# A Helical Minibinder for a DUF3179 Domain-Containing Protein

The surface covered by the binder ran along a strand and an adjoining aromatic-rich helix of the target, with loops on either side. The target was a DUF3179 domain-containing protein from Gammaproteobacteria, and the binder was a 63-residue miniprotein that met it with two helices and their connecting loop.

Target sequence: MFNTPFNDIRLKNKQEVLALRFAGAPKNQLAIDTQFLIENPLYTNKVGQQKLIVLTDNTGANRVYDPEEVLLIHYDQDTTLTDNKGNRWLLTEGALTAADGKQLKRLPYHRAFWFGWYATYPNTRLIK

Starting binder: SKEEAIKTLKKFIKMASDNLQFALDAFKKAGQPPTEEDLKPIYENLFKLIKKMIKYFIKKFFN

The predicted pose of the binder on its target:
Amino acid sequence: MFNTPFNDIRLKNKQEVLALRFAGAPKNQLAIDTQFLIENPLYTNKVGQQKLIVLTDNTGANRVYDPEEVLLIHYDQDTTLTDNKGNRWLLTEGALTAADGKQLKRLPYHRAFWFGWYATYPNTRLIK
Amino acid sequence: SKEEAIKTLKKFIKMASDNLQFALDAFKKAGQPPTEEDLKPIYENLFKLIKKMIKYFIKKFFN
Repeated sequence: MFNTPFNDIRLKNKQEVLALRFAGAPKNQLAIDTQFLIENPLYTNKVGQQKLIVLTDNTGANRVYDPEEVLLIHYDQDTTLTDNKGNRWLLTEGALTAADGKQLKRLPYHRAFWFGWYATYPNTRLIK
Repeated sequence: SKEEAIKTLKKFIKMASDNLQFALDAFKKAGQPPTEEDLKPIYENLFKLIKKMIKYFIKKFFN
């Protein structure tokens, strides 16, 4: 199992990553070590031109949203976020929703074993 | 050998199945069903992974 034809020294084959690839940026991929996300429960990056925030809750579940121009500065690891202007955002399945009804949409994501992602996208960026 | 080829194929099937199941189980544990947009990259990853496994298998056991 540990010696497969799809090995990469950056991570062990069964190491778990959050995998990000968007239809609008098909040549850009991002993998993030799930342990890194546990340690960084409010995490911002981008794939191609698509900005994103990865939220990791207190059970370890990951959710990904488009922050647009909103700067989120605090996440309680449950359902509540705060931006830099003091506005409160509620985490729901499809969006982060502010009191005035503004929504930041969910972005597609999935978890993968490193071997599965690396075998498919050997040039993926990796955050660990 | 024929025995080594069968063992490699079984290993590949398990690897692909484990990777798919891991992605789906993560959504289930979050209580969040995957969207169609989530599923599309999963299908693409699965197809590409299987394709690479088949190419490796042919190279190793037919050449």

All structures and effects on binding were computed estimates, not experimental measurements. Each variant was made from the parent sequence, meaning the best binder up to that point, and compared with it.

## Helix 1 and the connecting loop

With p.Ala26Leu and p.Glu37Arg present, the binder's hold on the target was predicted to loosen greatly. Binder Ala26 had rested against target Arg111, and binder Glu37 against target Pro108. The variant could not be placed reliably, so its contacts offered no explanation.

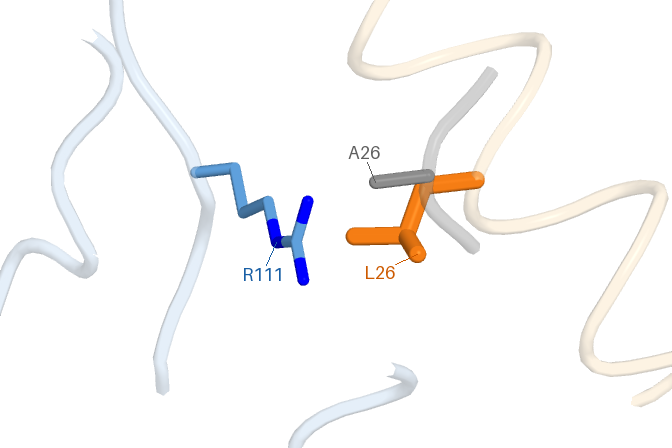
The p.Ala26Leu substitution near target Arg111, with the variant laid onto the parent's pose, the old side chain gray, the new one orange and target residues blue. Dashes in these pictures mark polar contacts in a single prediction; the text counts only contacts that most of the models share.

Once p.Ala30Gln, p.Pro33Tyr and p.Asp38Val were in the sequence, predicted affinity was far lower. Binder Asp38 had formed a salt bridge with target Arg106 and a hydrogen bond to the backbone of target Tyr109. A valine side chain can form neither, which may have contributed, although no dependable pose emerged.

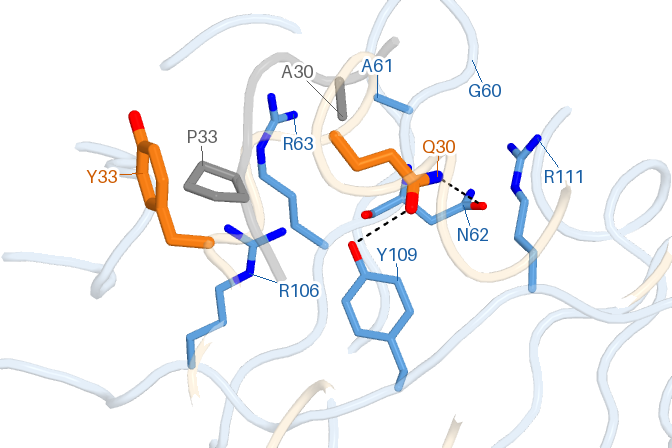
The p.Ala30Gln and p.Pro33Tyr substitutions with target Arg63, Arg106 and Tyr109.

The next model combined p.Phe22Leu, p.Ala23Gly and p.Pro33Lys, and binding appeared greatly enhanced. Binder Leu22 kept phenylalanine's contacts with target Glu16, Arg111, Ala112 and Phe113. Where binder Ala23 had touched target His110, Gly23 formed a backbone-to-backbone hydrogen bond with target Arg111. Binder Lys33 found no steady partner. Smaller side chains plausibly let helix 1 settle against the strand, and this variant became the parent sequence.

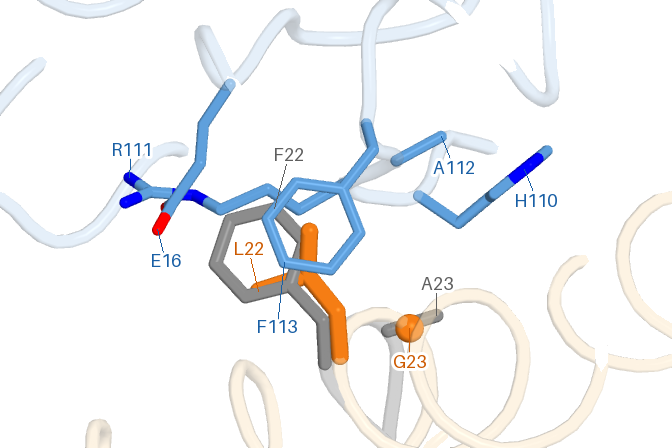
The p.Phe22Leu and p.Ala23Gly substitutions with target Glu16 and His110 through Phe113.

## The two helical faces

Of the parent sequence and the variant carrying p.Lys48Asn and p.Met53Glu, the better predicted binder was the parent. Binder Lys48 had lain against target Thr120 and hydrogen-bonded to target Tyr121, whereas the shorter asparagine only grazed the threonine. Binder Glu53 lost methionine's packing against target Phe6, a ring probably better served by a nonpolar neighbor.

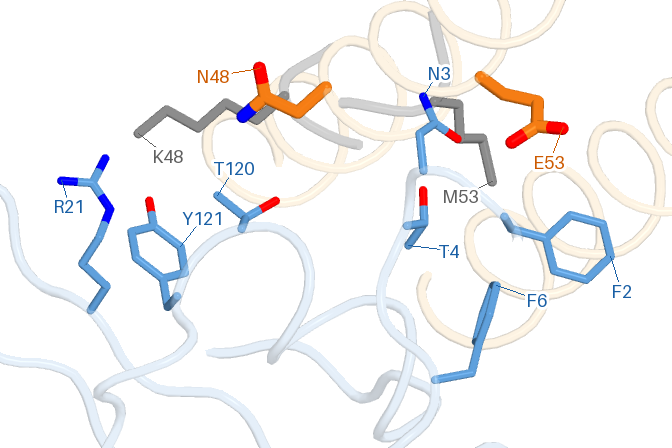
The p.Met53Glu and p.Lys48Asn substitutions with target Phe6, Thr120 and Tyr121.

The complex containing p.Met15Arg, p.Leu22Phe and p.Ala26Gly was computed to be far weaker than the parent's. The pose shifted, leaving binder Phe22 against target Phe113 alone. Binder Arg15 kept target Phe115 but lost target Thr4, and binder Gly26 lost alanine's contact with target Arg111. No single substitution could be blamed.

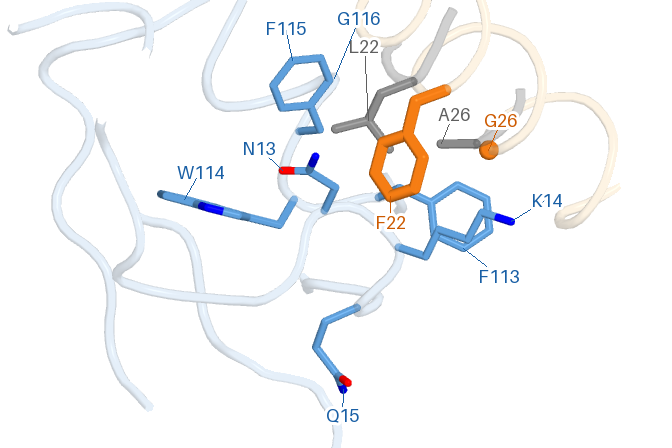
The p.Leu22Phe and p.Ala26Gly substitutions near target Phe113 and Phe115, with the old binder laid onto the new pose.

With p.Leu22Gln, p.Phe27Arg and p.Glu44Val present, the modeled hold loosened sharply. The binder adopted a different pose, with its Gln22 against target His110. Binder Phe27 had covered target Tyr109 and His110, but its replacement bonded to the backbone of target Arg21, close to that residue's positive charge. Binder Val44 lost glutamate's salt bridge to the same arginine. Making the nonpolar face of helix 1 polar may have unseated it.

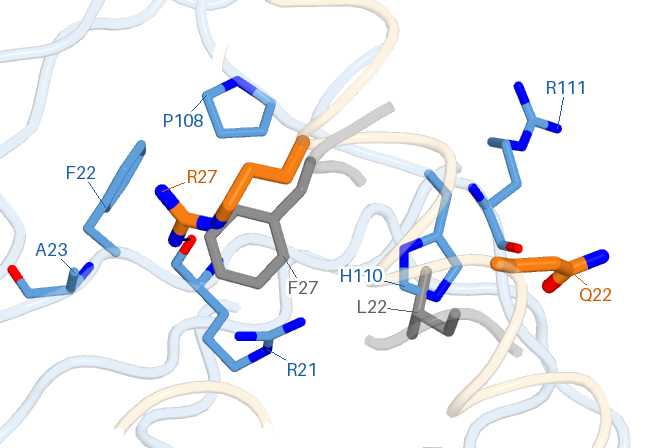
The p.Leu22Gln and p.Phe27Arg substitutions near target Arg21 and His110, with the old binder laid onto the new pose.

Once p.Ala26Ser and p.Asn45Gln were introduced, predicted affinity was higher. Binder Ser26 touched target His110 and hydrogen-bonded to the backbone of target Arg111, which alanine's methyl group could not do. Binder Gln45 exchanged asparagine's hydrogen bonds to target Gly116 and Thr120 for bonds to target His110 and the Trp117 backbone. The added hydroxyl, the longer amide or both may have helped, and both were carried forward.

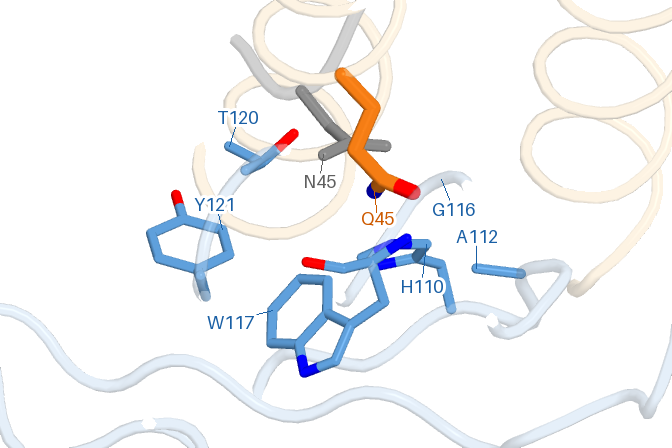
The p.Asn45Gln substitution with target His110, Gly116, Trp117 and Thr120.

Modeled together, p.Asp18Val and p.Glu37Met appeared to impair binding. Binder Val18 packed against target Phe113, which aspartate had scarcely reached, and binder Met37 retained the contact with target Pro108. These contacts did not explain the decline, although elsewhere binder Phe27 and Pro41 both lost touch with target His110.

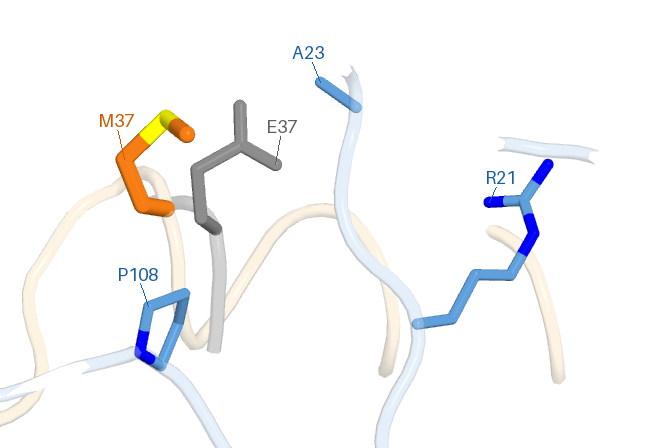
The p.Glu37Met substitution with target Arg21, Ala23 and Pro108.

## Along the target strand

Between the parent sequence and the variant with p.Ser26His and p.Gln45Phe, the prediction favored the parent by a wide margin. Binder His26 reached target Ala61, Asn62 and Tyr109 but lost serine's bond to the target Arg111 backbone. Binder Phe45 packed broadly without glutamine's hydrogen bonds. Binder Gly23 also lost its backbone bond, suggesting that the rings propped the binder away from the strand despite their added contacts.

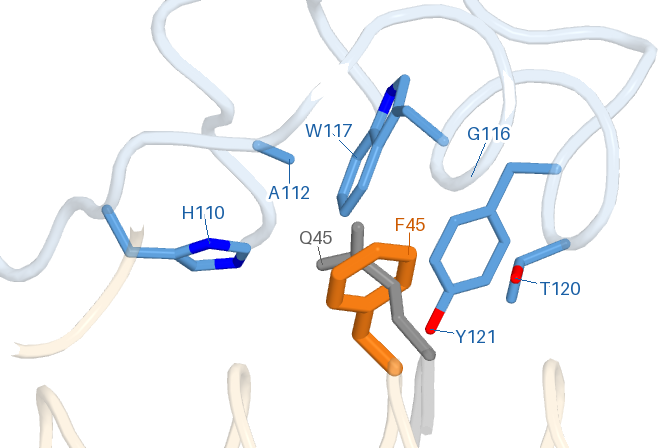
The p.Gln45Phe substitution with target His110, Ala112, Trp117 and Thr120.

The variant carrying p.Gly23Asn and p.Asp38Gln was predicted to bind far less tightly than the parent sequence. Binder Asn23 still bonded to the backbone of target Arg111, but the direct link between backbones disappeared. Binder Gln38 reduced the salt bridge with target Arg106 to a hydrogen bond and lost the bond to target Tyr109. Added bulk and lost charge were both plausible causes.

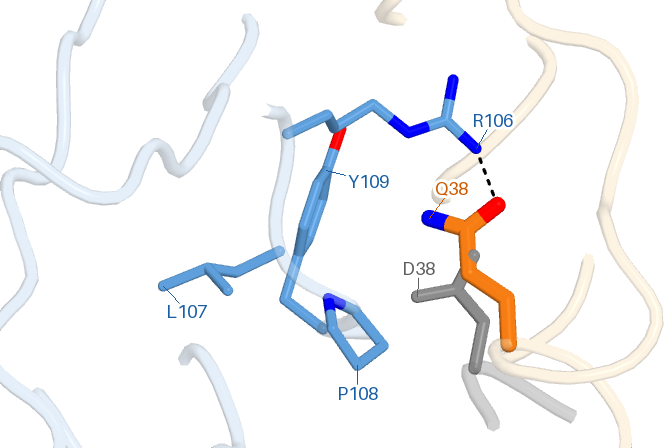
The p.Asp38Gln substitution with target Arg106, Pro108 and Tyr109.

With p.Glu37Met, p.Ile42Glu and p.Glu44Gln in place, the hold was expected to be much looser. Binder Met37 stayed on target Pro108, while binder Glu42 set a carboxylate against target His110 where a hydrocarbon had been. Binder Gln44 made a hydrogen bond in place of the salt bridge to target Arg21. Stripping water from the new carboxylate may have been costly.

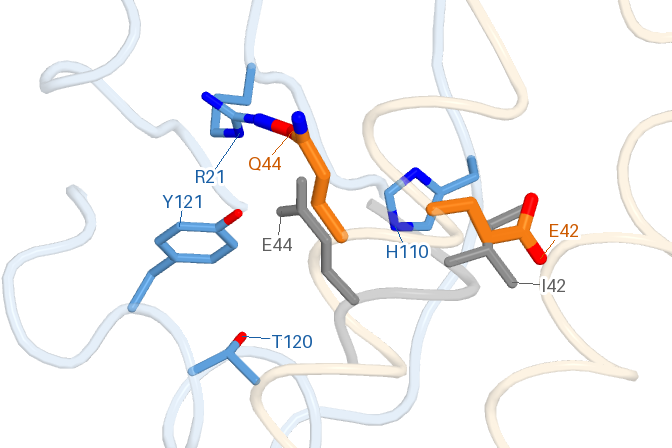
The p.Glu44Gln and p.Ile42Glu substitutions with target Arg21 and His110.

Once p.Phe12Tyr, p.Gly23Leu and p.Phe27Tyr were in the sequence, computed affinity was far lower. In the parent, binder Phe12 had touched target Phe2, binder Gly23 had bonded to target Arg111, and binder Phe27 had covered target Tyr109 and His110. No trustworthy pose was obtained, so crowding by leucine at the strand remained a conjecture.

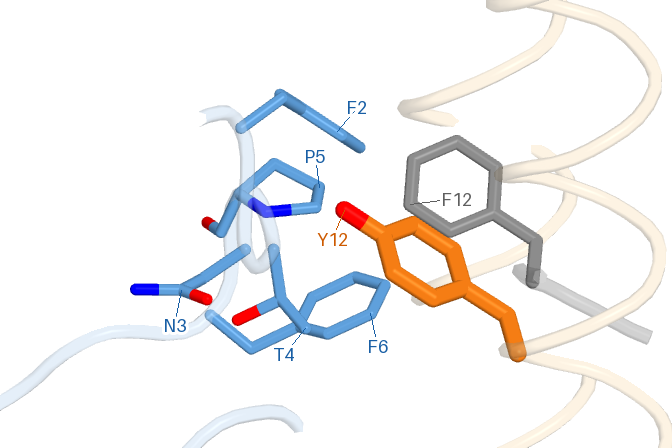
The p.Phe12Tyr substitution near target Phe2 through Phe6, with the variant laid onto the parent's pose.

## The flanking loops and the target helix

In the model with p.Lys29Arg and p.Lys40His, binding appeared essentially unaffected. Binder Arg29 kept lysine's bond to the backbone of target Thr59 and added contact with target Gly60, but approached the like charge of target Arg111. Binder position 40 only brushed target Arg21 with either side chain. The parent sequence was retained.

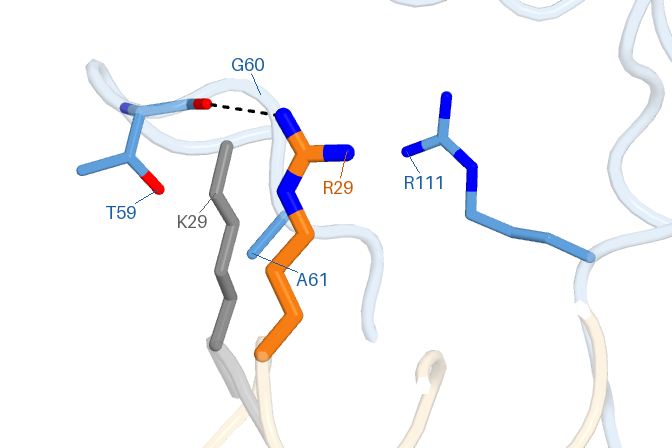
The p.Lys29Arg substitution with target Thr59, Gly60, Ala61 and Arg111.

Of the parent sequence and the variant with p.Pro41Asn and p.Gln45Val, the better predicted binder was the variant. Binder Pro41 had rested against target Arg21 and His110, whereas asparagine hydrogen-bonded to both the backbone and side chain of that arginine. Binder Val45 gave up glutamine's side-chain bonds but still packed against target Trp117 and Thr120, bonding to the latter through its own backbone. The new loop attachment may have outweighed those losses, and the pair was carried forward.

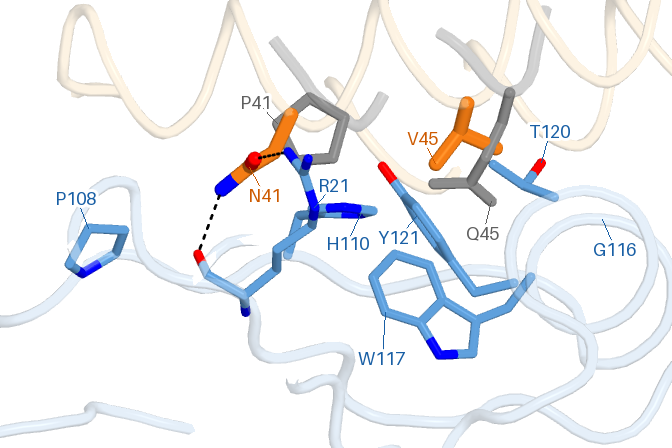
The p.Gln45Val and p.Pro41Asn substitutions with target Arg21, Trp117 and Thr120.

## The contact face of helix 1

The complex containing p.Asn19His and p.Leu22Phe was predicted to be weaker than the parent's. Binder His19 kept asparagine's bond to the backbone of target Phe113 and gained contact with target Ala112 and Gly116. Binder Phe22 touched the same residues as leucine. However, the backbone bond between binder Gly23 and target Arg111 was lost, again suggesting that bulk hindered close approach.

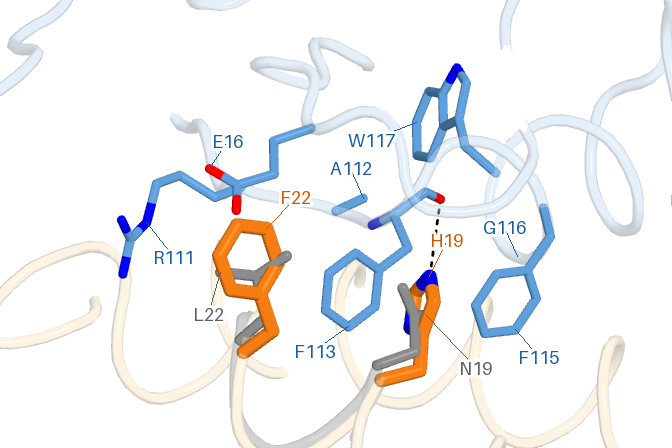
The p.Asn19His and p.Leu22Phe substitutions with target Glu16, Arg111, Phe113 and Phe115.

With p.Asn19Lys and p.Lys29Ile present, the predicted hold loosened greatly. Binder Asn19 and Lys29 had bonded to the backbones of target Phe113 and Thr59, respectively. Lysine poorly mimics a short amide, and isoleucine's side chain cannot hydrogen-bond, but without a reliable pose the cause stayed uncertain.

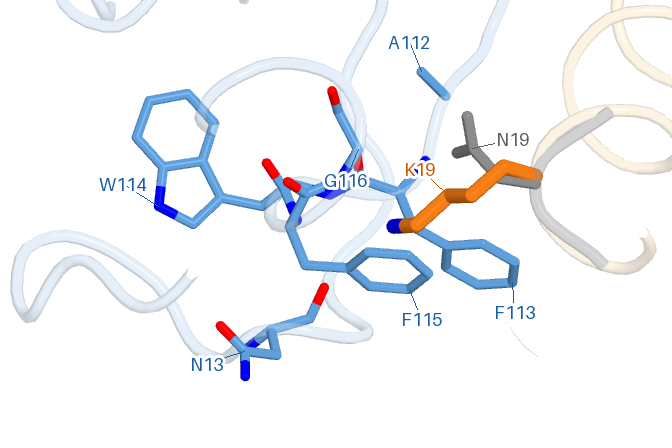
The p.Asn19Lys substitution near target Phe113 and Phe115, with the variant laid onto the parent's pose.

Once p.Lys11Leu and p.Ser26Trp were introduced, expected affinity was lower. Binder Leu11 lost lysine's contact with target Phe2. Binder Trp26 leaned on target Arg111 without serine's bond to its backbone, and binder Lys29 lost its bond to target Thr59. Like leucine and histidine before it, tryptophan was perhaps too large for position 26.

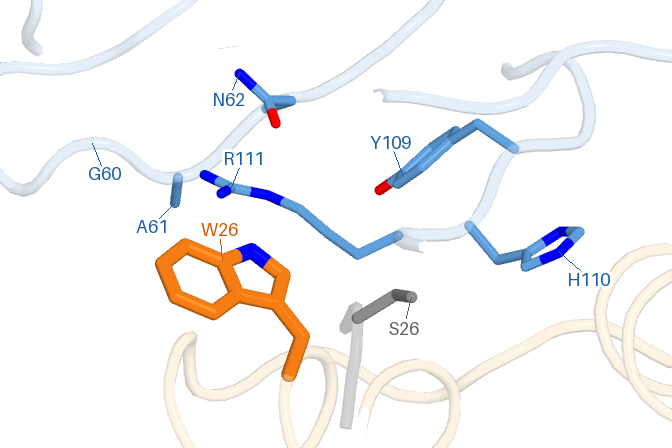
The p.Ser26Trp substitution with target Ala61, Tyr109, His110 and Arg111.

## The whole interface

The best design was the variant that introduced p.Pro41Asn and p.Gln45Val. Relative to the start, it carried p.Phe22Leu, p.Ala23Gly, p.Ala26Ser, p.Pro33Lys, p.Pro41Asn and p.Asn45Val. It was predicted to bind far better, with a confidently modeled interface.

Final binder: SKEEAIKTLKKFIKMASDNLQLGLDSFKKAGQKPTEEDLKNIYEVLFKLIKKMIKYFIKKFFN

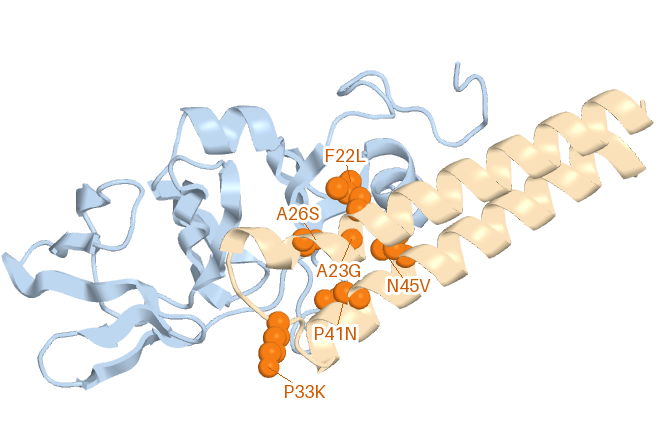
The final complex, with the target pale blue, the binder pale orange and side chains differing from the start as orange spheres.

Because substitutions always came in groups, preferences at individual positions were inferences. On binder helix 1, the predictions favored a close fit to the target strand from His110 to Phe113: a short amide at 19, leucine at 22, glycine at 23, a small hydroxyl at 26 and phenylalanine at 27. Either lysine or arginine at 29 reached the backbone of target Thr59.

On binder helix 2, they favored aspartate at 38 for target Arg106, an amide at 41 for target Arg21, a nonpolar residue at 42 for target His110 and a compact side chain at 45 for target Trp117 and Thr120. Binder Lys48 and Met53 also appeared worth keeping. The predictions disfavored added bulk at binder positions 19, 22, 23 and 26, a ring at 45, loss of the charge at 38, and new charges at the nonpolar positions 15, 27, 42 and 53.